# A nanobody against ribosome-binding factor A

The starting design was a 113-residue nanobody (VHH) that the model could not place with confidence on its target, ribosome-binding factor A from Mesomycoplasma. All structures and binding effects described here were computed, not measured.

Target sequence: MNNINHLKRETHFLRLISEIFQENFSDKFGVTVSWVKLTNDKSHLYIYLVFDQDEEQNLKYIQNAGKFIRLKLGNIAVGFKVPQLHFEIDPVTKRVESIDQILEKIHHEN

Starting design: DVQLQASGGGSVQAGGSLRLSCVASQNISRFRYMGWYRQVPGSQRERVALIGPFNKKLAGSVEGRFTISRDNAKNSIYLQMNNLKPEDSAVYYCRAAAEGSYWGQGTQVTVSS

The predicted pose of the binder on its target:
């Protein structure tokens, strides 16, 4: 298995997805693509998102636009099978915000 | 372990400019994204700007006034803050995200009326 080729395709999809989001969603919904994960069989692309606000509601909007996003990806991902898309909130951002809230509470009480 | 060092804060009059810098102890190409957050006492940290390898995003409240940039050769990101307002006063933190998250020490920005 050539790990470098997998990473290159993953980076390629990150670039294409980021372009689609910048053009269609980022300013209106306060959303930024954080990173992507392509499955080893290349059939599924997990797209992790960072939202400025209302992350659950805005995630649902993005999920409902999934066919539109996949169509856009298909028009620009020449030479590659278009994976099925999955949109999720970036767990790294969520974990850090929870820790930050805990740290703020500790500092306030001390 | 990753160390982030933020600098460039200070006191300015409204309408003024400041440039914040954040230097990482490791090659910043390893991070999924970096960014700037700000915090006033008693509030949660607010995302101000994010920058990744292919994209960047400013919070709506600072769009058109702030610019985020990245210099891989210097392992640094920058926040150029123009037309500063009193509501921009806060402690500004640099963040780098990979599989986990790293925070710099804050740098104080104070904008006088």
């Amino acid at each position: 298995m050539n790990n470098i080729n997998h990473l290159k395709r993953e980076t390629h999809f990150l670039r294409l997805i980021s372009e689609i989001f910048q053009e269609n969603f980022s300013d209106k919904f306060g959303v930024t693509v954080s990173w992507v994960k392509l499955t080893n069989d290349k059939s599924h692309l997990y797209i992790y998102l960072v939202f400025d606000q209302d992350e659950e509601q805005n995630l649902k909007y993005i999920q409902n636009a999934g066919k539109f996003i996949r169509l856009k990806l298909g028009n620009i991902a020449v030479g590659f099978k278009v994976p099925q898309l999955h949109f999720e909130i970036d767990p790294v951002t969520k974990r850090v915000e929870s820790i930050d809230q805990i740290l703020e509470k500790i500092h306030h009480e001390n | 372990d990753v160390q982030l060092q933020a600098s460039g804060g200070g006191s300015v009059q409204a309408g003024g400019s400041l440039r914040l810098s954040c230097v990482a102890s490791q090659n910043i190409s390893r991070f999924r994204y970096m960014g700037w957050y700000r915090q006033v006492p008693g509030s949660q940290r607010e995302r101000v700007a994010l920058i990744g390898p292919f994209n960047k995003k400013l919070a709506g409240s600072v769009e058109g006034r702030f610019t985020i940039s990245r210099d891989n050769a210097k392992n640094s990101i920058y926040l150029q803050m123009n037309n500063l307002k009193p509501e921009d006063s806060a402690v500004y933190y640099c963040r780098a995200a990979a599989e986990g998250s790293y925070w710099g020490q804050g740098t104080q920005v104070t904008v006088s009326s």

Numbering runs sequentially along each chain rather than by an antibody scheme. Each step mutated the baseline, the best binder up to that point.

## CDR1 and CDR3

In step 1, R32V in CDR1 and S101L in CDR3 made the binder less sticky in the prediction. Neither version had a reliable pose, so contacts could not explain the drop, and the starting design remained the baseline.

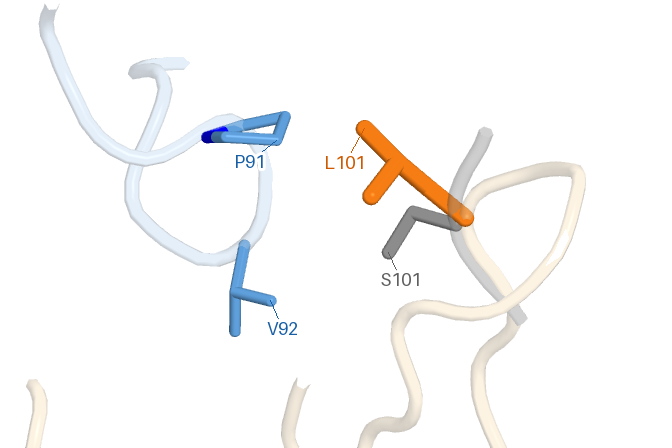
S101L is overlaid near target P91 and V92, with the old side chain gray, the new one orange and the target blue. These views use one predicted model apiece and draw its polar contacts as dashes; some don't hold up in repeat predictions, and the text doesn't count them.

With R95L in CDR3, step 2, the predicted hold tightened greatly. The binder gained a well-defined pose with L95 against target V92, a hydrophobic pairing that may have helped seat it. R95L was carried forward.

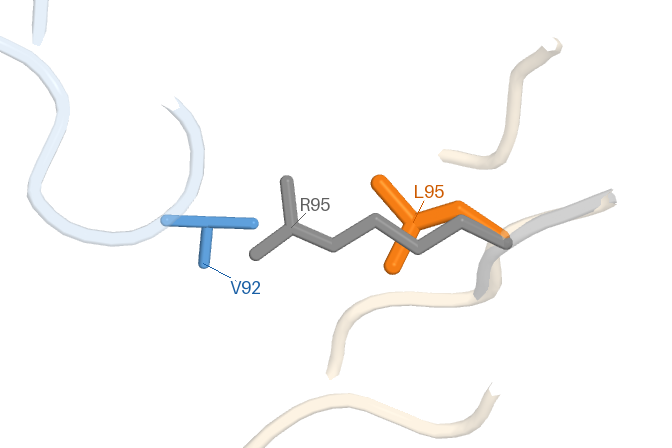
R95L is overlaid beside target V92.

## CDR2 and the target's strands

Step 3, K57D in CDR2, greatly weakened predicted binding. K57 had rested on target T32 and formed a salt bridge with target D52. Aspartate probably turned that attraction into repulsion, and the pose became uncertain.

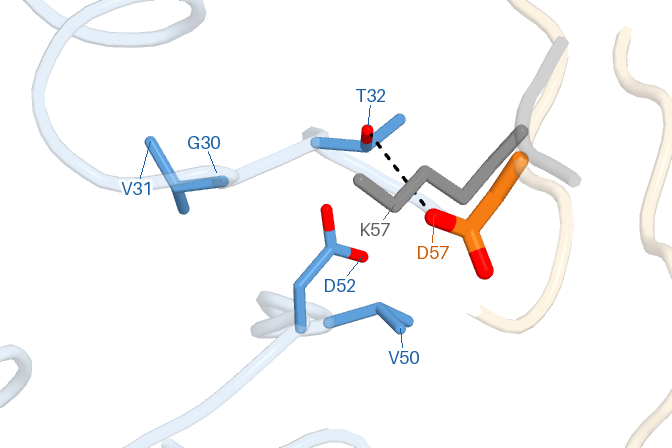
K57D is shown near target G30, T32 and D52.

In step 4, N55T and L95M left the modelled binder far less sticky, with no dependable placement. N55 had hydrogen-bonded to target S18 and the backbone of target V33, while L95 had met target V92. The shorter, branched threonine may not have reached asparagine's partners, though methionine could also have been responsible.

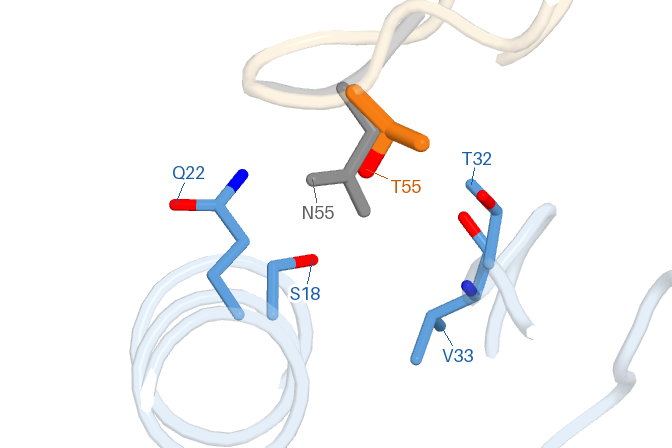
N55T is overlaid near target S18, Q22 and V33.

With R32M and L50W, step 5, the computed hold loosened sharply and the pose was no longer clear. R32 had lain against target W35, and L50 against target V50. Methionine lacks arginine's flat, charged tip, which suits an aromatic ring, and tryptophan may have crowded the leucine's site.

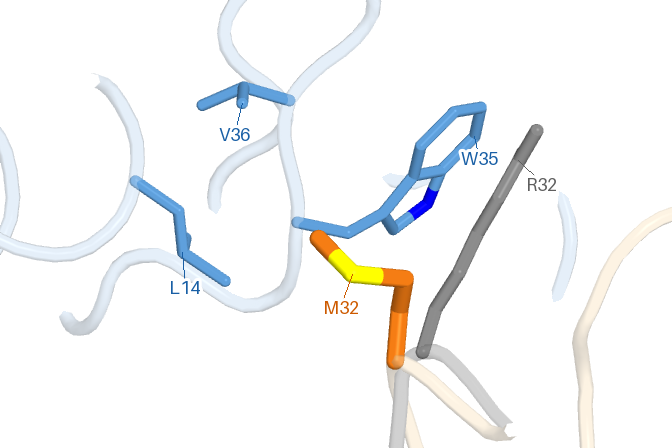
R32M is overlaid near target L14, W35 and V36.

Step 6, F54L with K57Y, weakened predicted binding severely and left the placement in doubt. F54 had covered T11, L14 and R15 on a target helix. Leucine offers less surface there, and tyrosine cannot replace K57's salt bridge to target D52, so either mutation could have contributed.

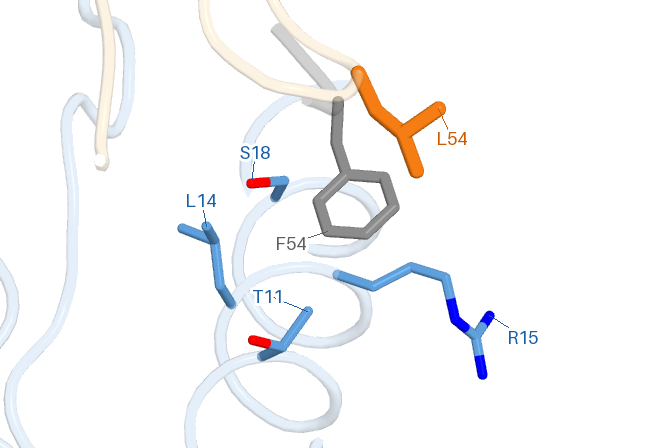
F54L is overlaid near target T11, L14 and R15.

In step 7, K57R rendered the modelled binder stickier. Arginine kept the contacts with target T32 and D52 and added a salt bridge to D27, a hydrogen bond to the S26 backbone and packing on G30. Its broad guanidinium group apparently spanned this acidic patch better than lysine's amine. Binder Q44 lost touch with target E97, but K57R joined the baseline.

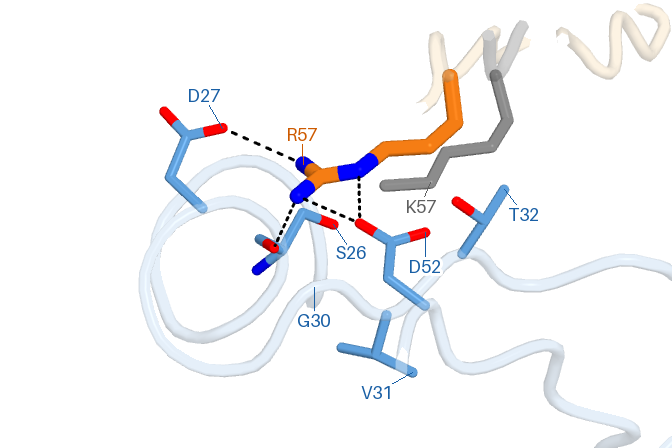
K57R is shown among target S26, D27, G30, T32 and D52.

## CDR3 and the contacts at target V50 and W35

With L95R and G100D, step 8, the predicted hold tightened, and both were kept. The restored arginine traded packing on target V92 for packing and a hydrogen bond at T93. D100, like the glycine, only grazed V92 and the target's own R95. Binder Y33 and Y37 gained hydrogen bonds to target T93 and E97 respectively. Binder R45 and R47 stopped packing on target V96 and V50, and the F54 backbone lost its bond to target Q22.

This undid the mutation from step 2. The best residue at position 95 may have depended on the rest of the binder, now carrying R57 and D100, but neither new mutation can be credited alone.

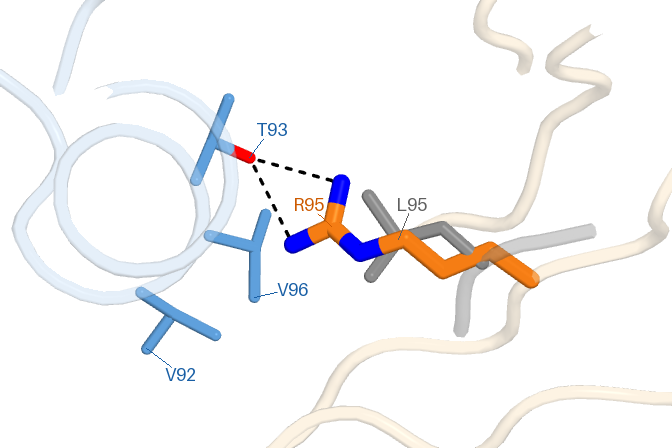
L95R is shown beside target V92, T93 and V96.

Step 9, L50Y with S101D, greatly weakened computed binding and left no trustworthy pose. Tyrosine may have fitted target V50 less well than leucine did. S101 had only brushed target V92 and V96, though a charge beside those valines could also have been costly.

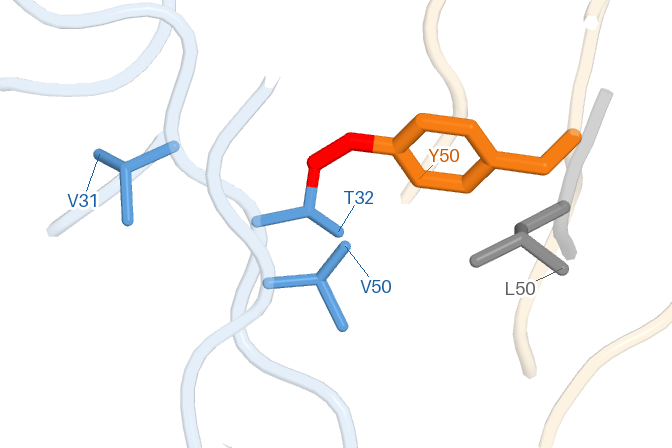
L50Y is shown near target V31, T32 and V50.

In step 10, R32K and L50A made the binder much less sticky in the prediction, and its position became uncertain. Lysine kept the charge but not the flat group suited to target W35, while alanine was probably too short to reach target V50.

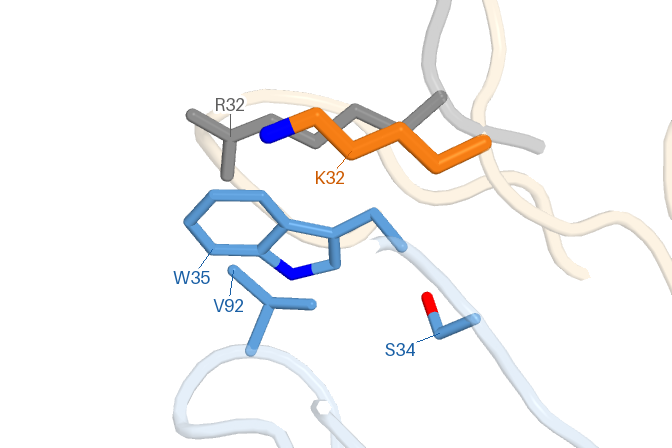
R32K is shown near target S34, W35 and V92.

With R32Q and D100L, step 11, the modelled hold loosened drastically, again without a clear pose. R32 had leaned on target W35 whereas D100 made little contact, which pointed toward the arginine's loss as the cause without proving it.

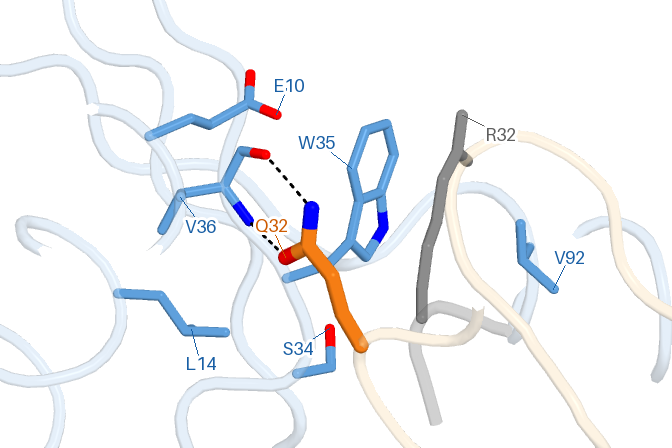
R32Q is shown near target L14, S34 and W35.

## Binder positions 33 and 56

Step 12, Y33D in CDR1, left predicted binding about as it was, and the baseline stood. Tyrosine had packed against target S34 and D90 and hydrogen-bonded to D90 and T93. Aspartate bonded to S34 and T93, a gain at S34 perhaps offset by its negative charge near D90. Packing on target T32 passed from binder R57 to L50.

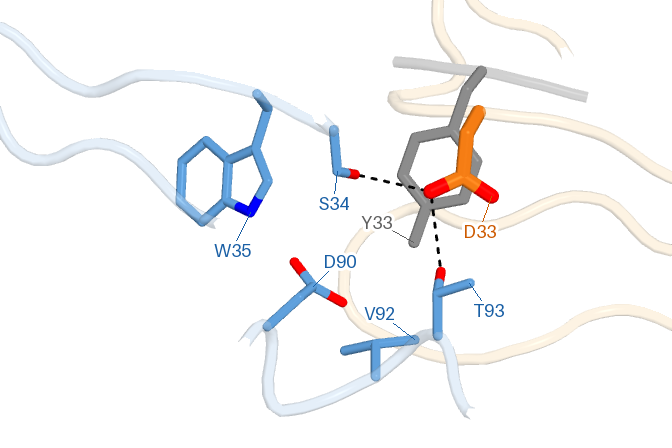
Y33D is shown among target S34, D90 and T93.

In step 13, Y33R and A98F rendered the modelled binder far less sticky. Arginine still touched target S34 but lost tyrosine's hydrogen bonds and formed no salt bridge with target D90. Binder Y37 also came away from target E97, while F98, like alanine, hardly met target V92. The lost polar contacts were a plausible cause.

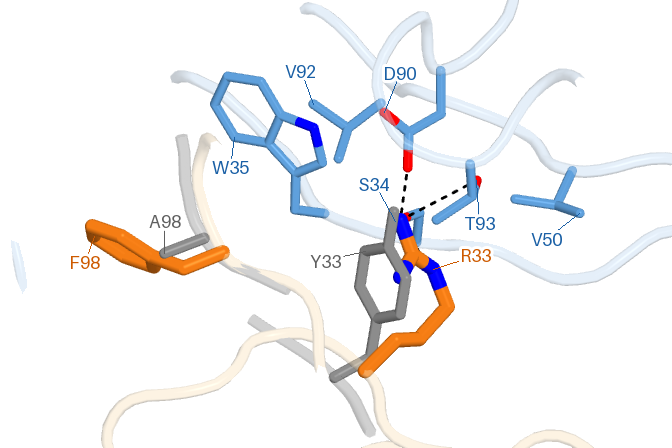
Y33R and A98F are shown near target S34, D90, V92 and T93.

With K56T in CDR2, step 14, the predicted hold loosened greatly. The contacts did not explain this: both residues merely skimmed target Q22, and the handover of target T32 from binder R57 to L50 had also occurred, without penalty, in step 12.

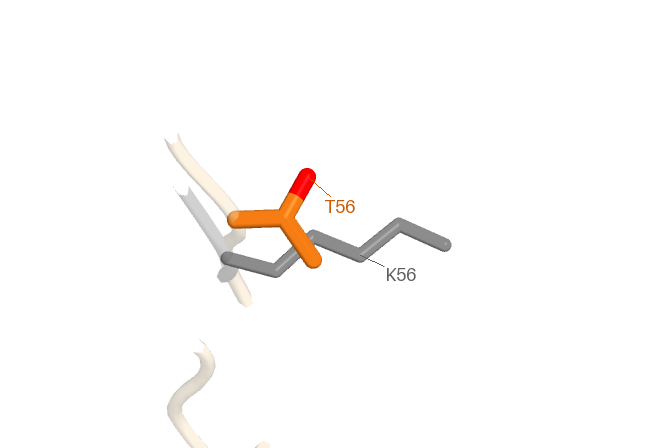
K56T is shown with no target residue close enough to draw.

Step 15, Y33H with K56Q, strengthened predicted binding, and both entered the baseline. Histidine gave up target D90 and hydrogen-bonded to S34 and T93, as aspartate had, but without the negative charge. That may have helped, although Q56, which made no lasting contact, could have contributed indirectly. Target T32 again passed to binder L50, and binder N55 lost contact with target S18.

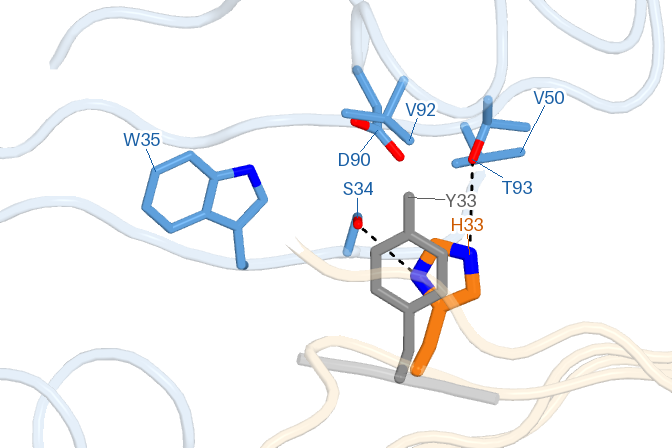
Y33H is shown among target S34, D90 and T93.

## The target's N-terminal helix and acidic patch

In step 16, F54L and A98K made the binder far less sticky in the prediction. Leucine kept target R15 but lost T11 and L14, while position 98 stayed at the fringe of target V92. Reduced coverage of the helix was the likelier cause, though F54L was never tested alone.

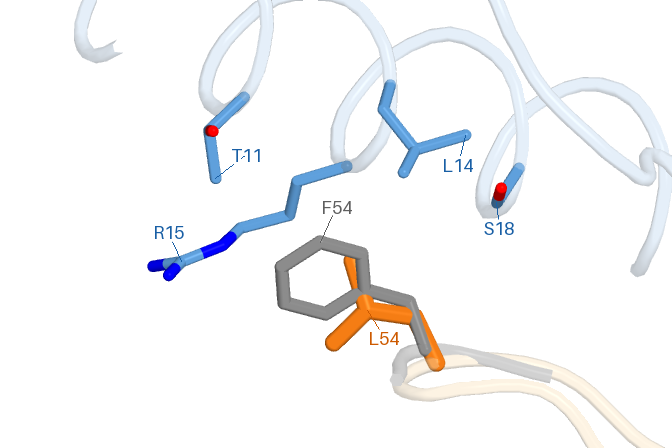
F54L is shown against target T11, L14 and R15.

With F54P and S101G, step 17, the computed hold loosened severely and the binder could not be reliably placed. Proline removed the ring that had covered the target helix and may have distorted CDR2. Glycine, replacing a serine with little contact, may have made CDR3 more flexible.

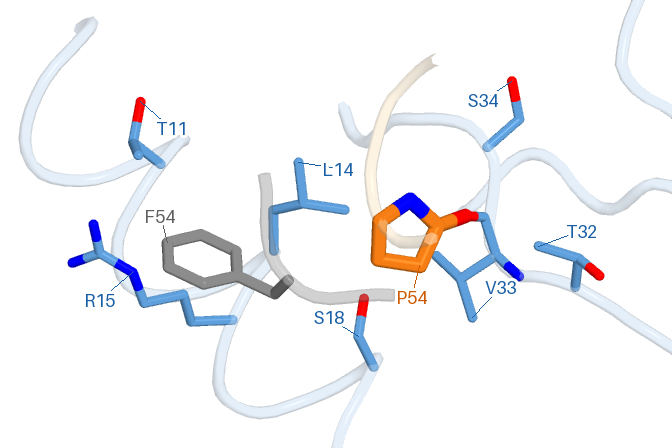
F54P is shown near target T11, L14, R15 and S18.

Step 18, R32Y with R57H, greatly weakened predicted binding. Tyrosine still lay against target W35. Histidine hydrogen-bonded to target D52 but lost the salt bridges to D27 and D52 and the bond to the S26 backbone, consistent with a shorter, mostly neutral side chain. Binder H33 also lost its bond to target T93, and Y37 its contact with target E97.

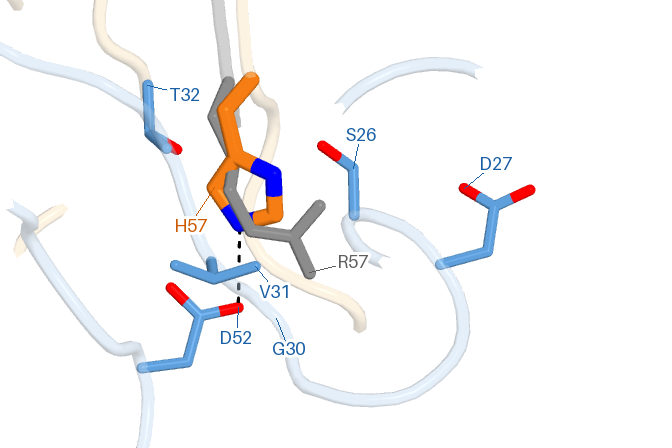
R57H is shown among target S26, D27, G30 and D52.

## The whole interface

The best design came from step 15 and differed from the start by Y33H, K56Q, K57R and G100D. It had a confidently modelled interface and was predicted to bind far better than the starting design.

Final design: DVQLQASGGGSVQAGGSLRLSCVASQNISRFRHMGWYRQVPGSQRERVALIGPFNQRLAGSVEGRFTISRDNAKNSIYLQMNNLKPEDSAVYYCRAAAEDSYWGQGTQVTVSS

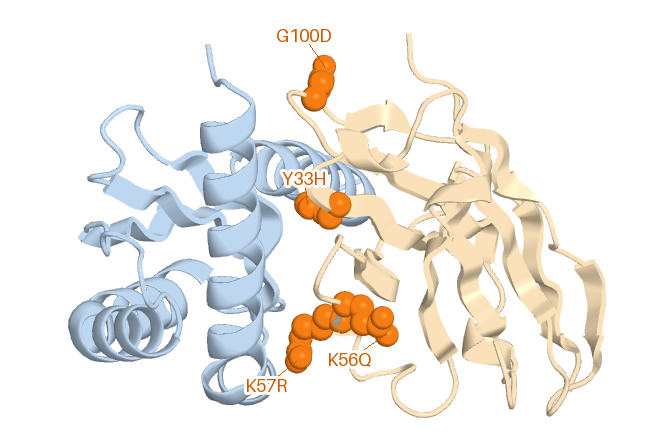
The final complex is shown with the target pale blue, the binder pale orange and the side chains that differ from the start as orange spheres.

In CDR2, the predictions favored arginine at 57 between target D27 and D52, phenylalanine at 54 across target T11, L14 and R15, leucine at 50 on target T32 and V50, and asparagine at 55 bonded to the target's V33 backbone. In CDR1, they favored arginine at 32 on target W35 and histidine at 33 linking target S34 and T93. Support for binder positions 32, 50, 54 and 55, and for H33, came only from paired mutations.

Binder R95, kept together with D100, engaged target T93 and V96. The framework also took part: Y37 bonded to target E97, R47 to target D52, E97 and the F51 backbone, and W103 rested on target V96.

The predictions argued against an acid at binder position 57 and threonine at 56. Less directly, they disfavored any loss of positive charge at 57, resizing L50, removing the F54 ring or replacing R32. Overall, they favored closely fitted nonpolar contacts flanked by arginines that reach the target's acidic residues.